A phenylalanine sits on one strand of the target, a DUF3024 domain-containing protein from Bacteroidota, with a tyrosine, an asparagine and several charged residues on other stretches of strand. The binder is a nanobody with three variable loops, CDR1 to CDR3. Every structure and binding effect described here is computed, and none is measured.

Target: MLNLAKEFKHIISSLKILKYVNERTLFTCKVIITFYNKSTLSVKEYRFANKERKYSFHWMDKNHKMIIRWDNAEHWKNISTFPHHKHIGKNVFPTTEITLEQVLIEIEKHINRPKN

Starting nanobody: QVQLVESGGGLVQAGGSLRLSCAASGNFGLLNILGWYRQTPGSQRELVATIVAFLGLFAGNTNYVDSVKGRFTISGDNAKNTVYLQMSSLKPEDTAVYYCNLQSFPFGSIGPYTYWGQGTQVTVSS

Numbering runs sequentially along each chain rather than by an antibody scheme, making that phenylalanine the target's F27. All swaps are in the binder. Each trial modifies the reference, the best design so far, which is initially the starting nanobody. That design has no reliably modelled position on the target.

## Trial 1: CDR1 and CDR2

N27L+F28L+A59W puts two leucines in CDR1 and a tryptophan in CDR2, replacing residues with no assignable contacts. Of the two, reference and variant, neither is predicted to be the better binder. The variant is also unreliably placed, and the reference stays.

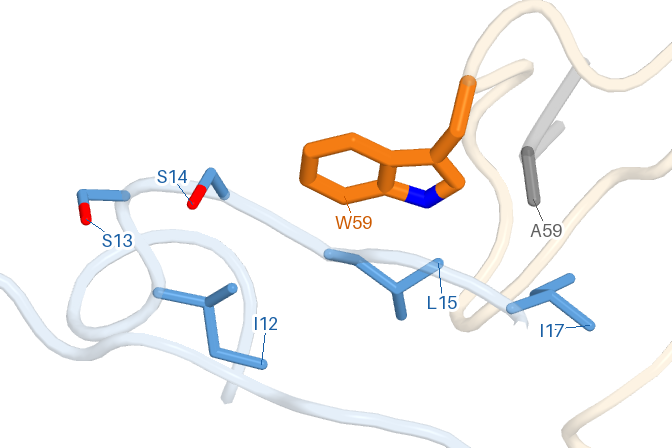
A59W near target I12, L15 and I17, with the old side chain gray, the new one orange and target residues blue. The close-ups each come from a single predicted structure, whose polar contacts are dashed; the text counts only contacts that most of the models share.

## Trial 2: all three loops

I33M+F54W+G111Y changes one residue per loop, none with known partners. The predicted outcome for engagement of the target is a loss. No dependable pose emerges from the added bulk, so contacts cannot explain the result.

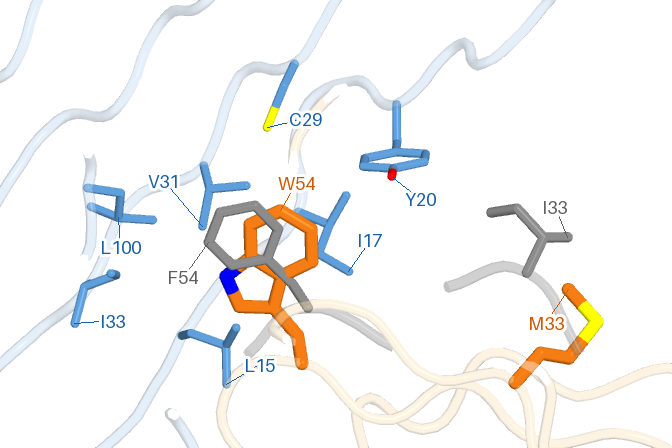
F54W and I33M near target L15, I17, Y20 and V31.

## Trial 3: a serine in CDR2

F54S trades an aromatic ring, its contacts unresolved, for a small polar group. Adding it to the binder should make binding weaker. The pose remains uncertain, but this lone swap suggests that the ring contributes something serine cannot.

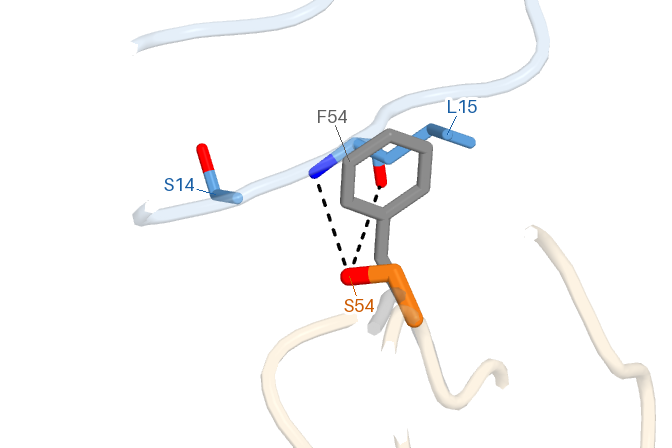
F54S near target S14 and L15, with the old binder laid onto the new pose.

## Trial 4: two glycines and a ring

G26S+F54W+G108S gives side chains to glycines in CDR1 and CDR3 and enlarges the CDR2 ring, all at positions without established contacts. The reference is predicted to bind better than the variant. Serine restricts a backbone more than glycine does, but without a trustworthy pose the cause stays open.

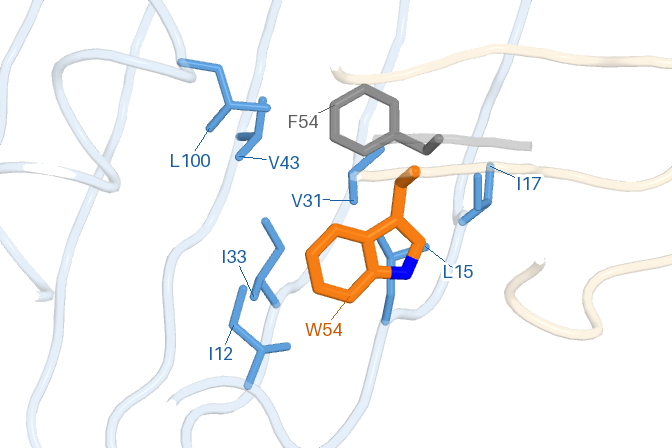
F54W near target L15, I17, V31 and L100.

## Trial 5: proline and leucine

L31P+S109L alters CDR1 and CDR3, where neither old residue has a defined partner. The modelled outcome is a loss of binding. Proline removes a backbone hydrogen-bond donor, though the unsettled structure cannot show whether that matters.

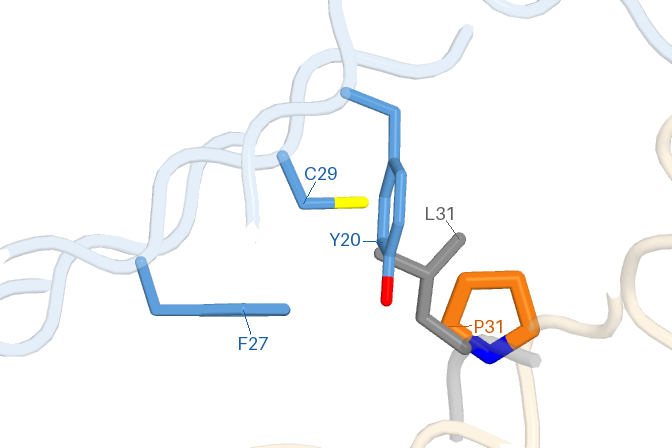
L31P near target Y20, F27 and C29.

## Trial 6: two phenylalanines

F54M+F105W replaces two rings of unknown contacts, one with a flexible chain and one with a larger ring. The pair should weaken binding. Placement is still uncertain, and the two effects cannot be separated.

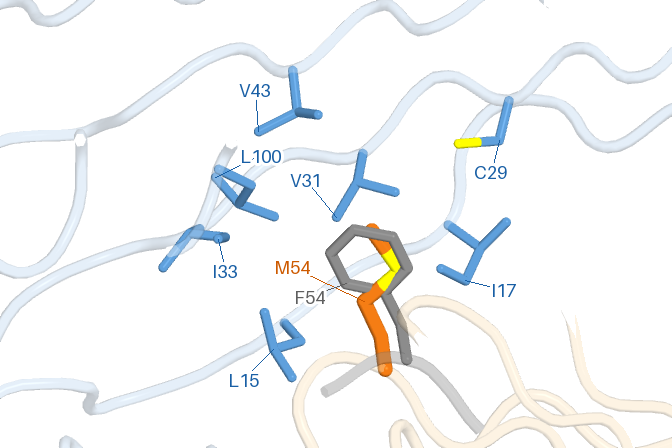
F54M near target L15, I17, V31 and L100.

## Trial 7: leucines in CDR3

F107L+G111L places leucines at two CDR3 positions with no assigned partners. Of the two designs, the variant is the better predicted binder, and it becomes the reference.

A credible pose now appears, with binder L31 against target Y20 and F27, and binder F54 in a hydrophobic patch. Yet the new L107 only grazes target E45 and R47, and L111 makes no lasting contact. The pair may act through the shape of the loop.

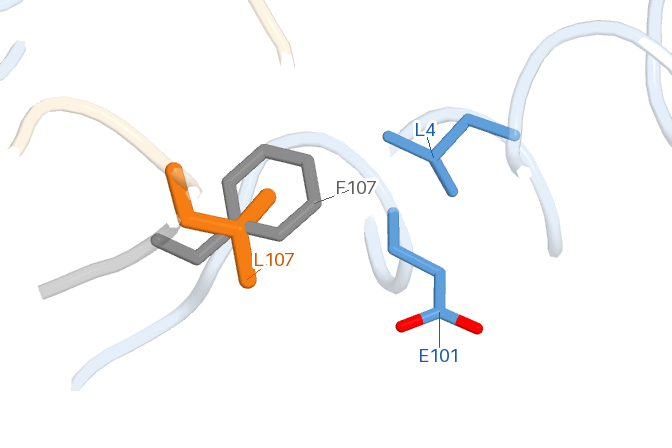
F107L near target L4 and E101.

## Trial 8: three hydrophobic positions

A59L+L107F+I110L changes A59, which rests on target I17; L107, which brushes target E45 and R47; and I110, which lies against target L26, F27, R47, F48 and A49. The predicted outcome is a large loss. The pose becomes unreliable, suggesting that hydrophobic character alone is not enough, though no single swap can be blamed.

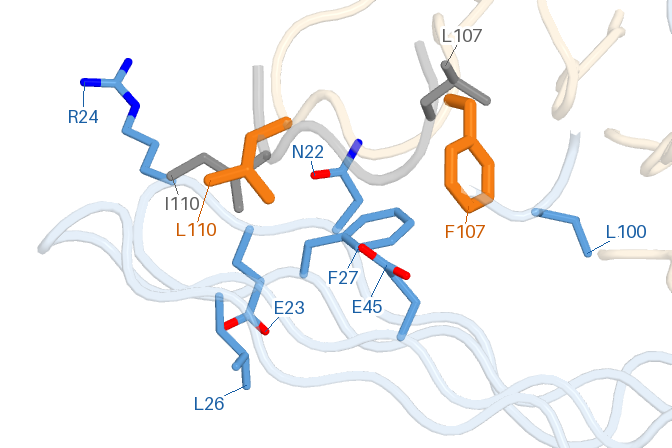
I110L and L107F near target L26, F27 and E45.

## Trial 9: an isomer and a ring

L31I+L107F alters the leucine that packs against target Y20 and F27 and the one that skims target E45 and R47. Adding both should make binding much weaker. The variant has no dependable placement, and either swap could be responsible.

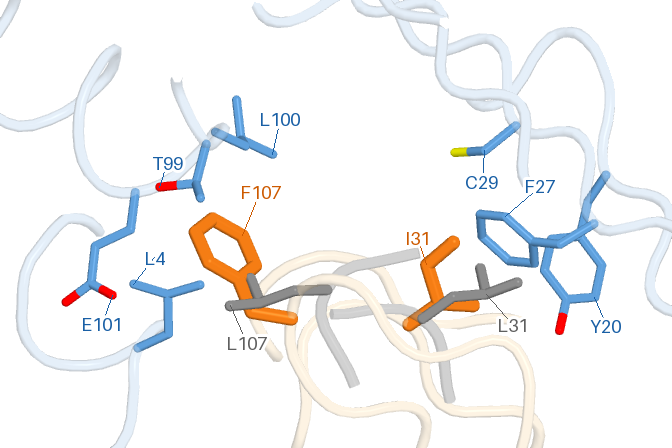
L107F and L31I near target Y20, F27 and L100.

## Trial 10: position 110

I110F enlarges the CDR3 residue nestled among target L26, F27, R47, F48 and A49. The reference is expected to bind better than this variant. The pose loses definition, perhaps because a rigid ring fits poorly with the loop in its present arrangement.

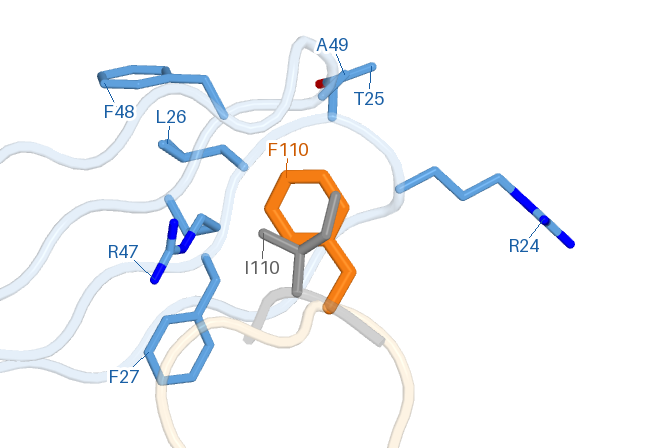
I110F near target L26, F27, R47 and F48.

## Trial 11: three packing residues

L31I+F54L+I110F combines the swaps at 31 and 110 with a change to F54, whose ring meets target L15, I17, V31 and L100. The computed outcome is a large loss. No reliable pose survives, plausibly because three packing surfaces are disturbed at once.

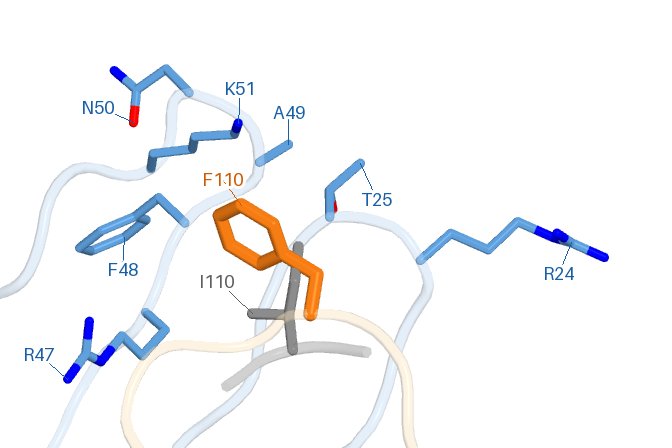
I110F near target R47, F48 and A49, with the variant laid onto the earlier design's pose.

## Trial 12: position 31

L31I alone moves a methyl branch in the residue that touches target Y20 and F27. This should make binding much weaker. The model no longer places the binder with confidence. Isoleucine branches closer to the backbone and may reach the two rings less well. This swap could suffice to explain the large losses in trials 9 and 11.

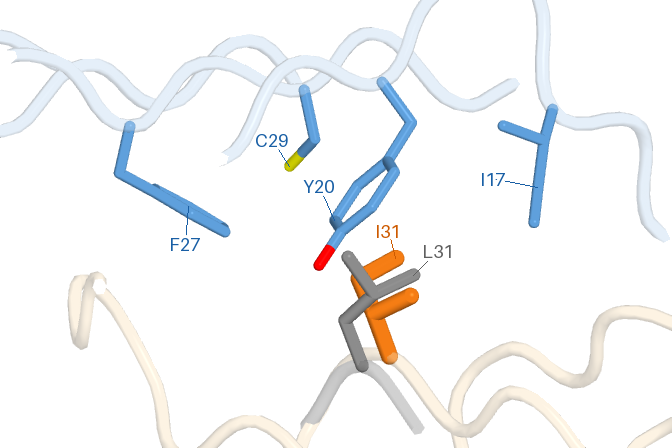
L31I near target Y20 and F27.

## Trial 13: a glycine in CDR3

F105G removes a ring that packs against target N22 and F27. Of the two designs, the variant is predicted to be by far the better binder, and it becomes the reference.

G105 scarcely touches those residues, but its neighbours rearrange. Binder P106 settles against target F27 and R47, Q103 gains a backbone hydrogen bond to target N22, and I110 leaves its former partners. Glycine probably supplies the room or flexibility for a better loop fit, outweighing the ring's own contacts.

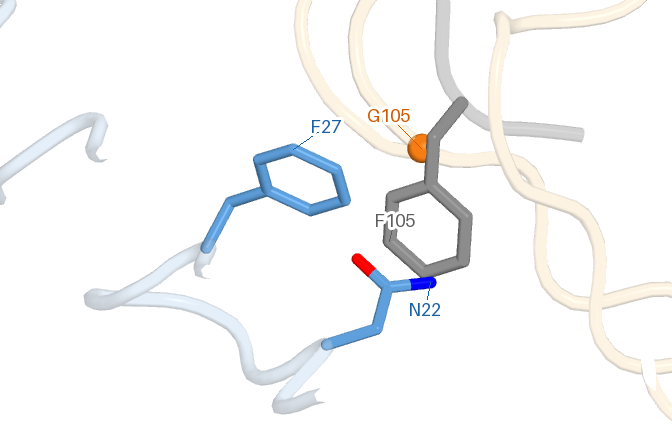
F105G near target N22 and F27.

## Trial 14: branching and bulk

L31I+V52I+I110F changes L31, against target Y20 and F27; V52, against target I17 and Y20; and I110, now without a stable contact. The predicted outcome is essentially no change, and the reference stays.

I31 keeps only target Y20, I52 retains both partners, and F110 grazes target N22. The binder shifts, losing the new Q103 and P106 contacts but gaining others, including L55 against target L15. Such compensation may explain why L31I is tolerated here.

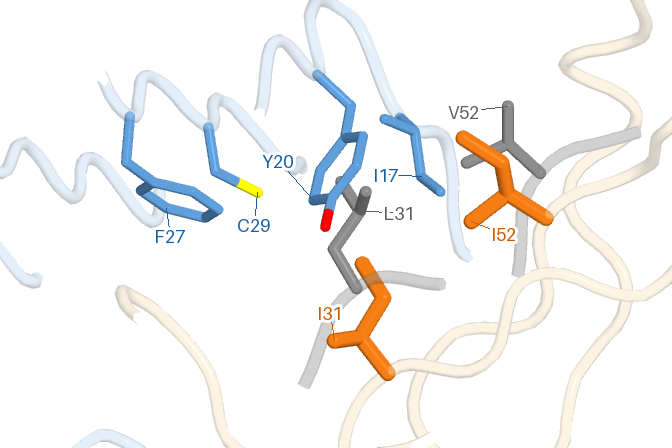
L31I and V52I near target I17, Y20 and F27.

## Trial 15: position 28

F28I replaces the CDR1 ring that rests on target L2. Adding it should make binding much weaker. I28 still touches L2, but the binder moves, and its Q103 and P106 lose their hold on target N22, F27 and R47. The cost seems to lie in that displacement, despite new packing on target L15 and I17.

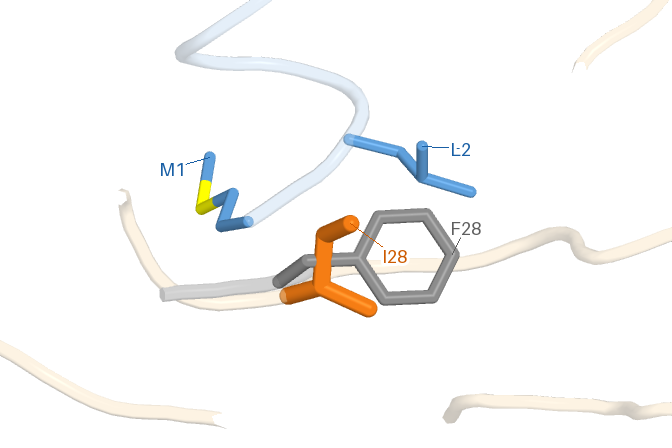
F28I near target M1 and L2, with the old binder laid onto the new pose.

## Trial 16: positions 31 and 107

L31I+L107F now meets a reference in which L31 touches target Y20 and F27 and L107 has no steady partner. The reference is the better predicted binder.

F107 reaches target F27, C29, V43, E45 and L100. However, the pose shifts, I31 loses target F27, and binder L30, V52 and Q103 each give up a contact. The ring's new packing apparently does not repay these losses.

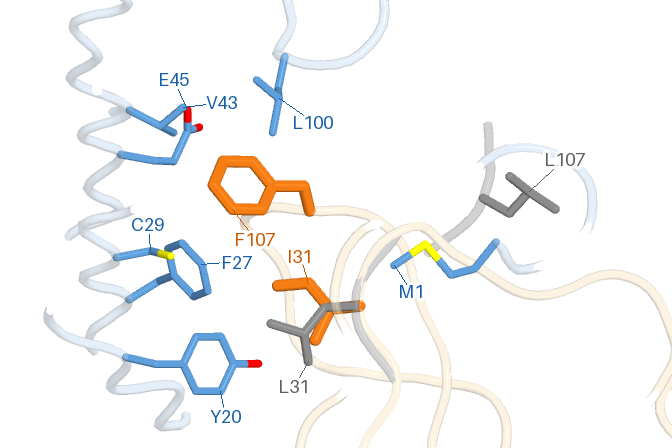
L107F and L31I near target Y20, F27, V43 and E45, with the old binder laid onto the new pose.

## Trial 17: CDR1 and CDR3

F28I+L30Y+I110F changes F28, on target L2; L30, on target L100; and I110, which has no persistent contact. The predicted outcome is a large improvement, and all three swaps enter the reference.

Y30 packs against target L4, F27 and L100 and hydrogen-bonds to target E45, a setting suited to a ring with a polar tip. F110 makes a backbone hydrogen bond to target R47, as binder G108 loses one, and lies against target R47, K51 and R53, whose long cationic side chains can complement an aromatic face. I28 makes no steady contact, while binder L31 gains a backbone hydrogen bond to target N22.

Y30 is a plausible contributor, but no variant isolates it. F28I and I110F each lowered predicted binding alone in earlier references, so their effects appear to depend on context.

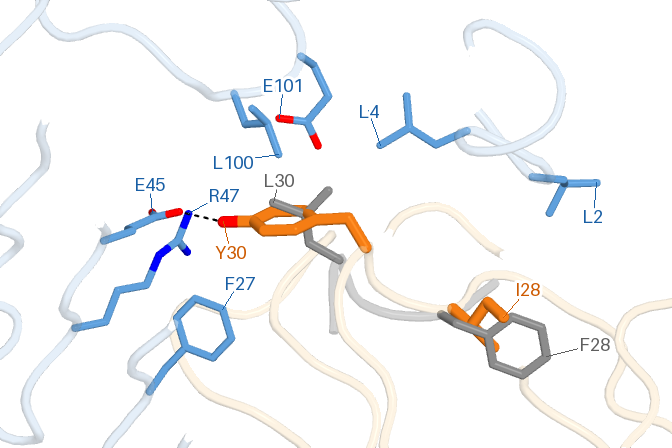
L30Y and F28I near target L2, L4, F27, E45 and L100.

## Trial 18: leucines 31 and 107

L31I+L107F here replaces an L31 that packs on target Y20, N22 and F27, with a backbone hydrogen bond to N22, and an L107 with no regular partner. The pair should make binding much weaker.

I31 retains only target Y20, and F107 meets target C29, V43 and E45. The binder shifts, and its Y30 loses target F27, E45 and L100. The incoming ring may compete with that tyrosine for space near E45.

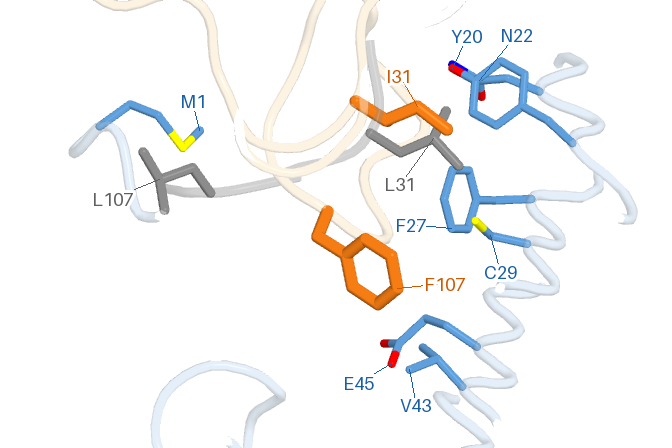
L31I and L107F near target Y20, N22, F27 and E45.

## What the target wants

The best design is that of trial 17, carrying F28I+L30Y+F105G+F107L+I110F+G111L. It has a confidently modelled interface and is predicted to bind far better than the start.

Final nanobody: QVQLVESGGGLVQAGGSLRLSCAASGNIGYLNILGWYRQTPGSQRELVATIVAFLGLFAGNTNYVDSVKGRFTISGDNAKNTVYLQMSSLKPEDTAVYYCNLQSGPLGSFLPYTYWGQGTQVTVSS

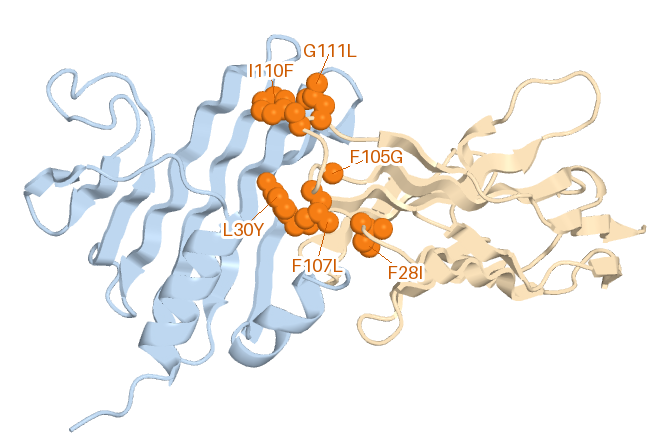
The final complex, with the target pale blue, the binder pale orange and side chains that differ from the start as orange spheres.

The predictions favor surrounding target F27 with binder Y30, L31, P106 and P112. Polar contacts accompany that packing: the tyrosine at 30 bonds to target E45, while binder L31 and Q103 make backbone hydrogen bonds to target N22.

In CDR2 they favor hydrophobic side chains, notably phenylalanine at 54 against target L15, I17, V31, I33 and L100, flanked by binder V52, L55, L57 and A59. In CDR3 they favor glycine at 105 and, in this final setting, a ring at 110 against the target's basic residues. Binder L111 packs along target R24 to L26 and against R47 and F48.

The models argue against replacing binder F54, against isoleucine or proline at 31, and against phenylalanine at 107, although several of these swaps were tested only in combination. Extra local packing is a poor trade when it pulls the binder from its contacts around target F27 and N22.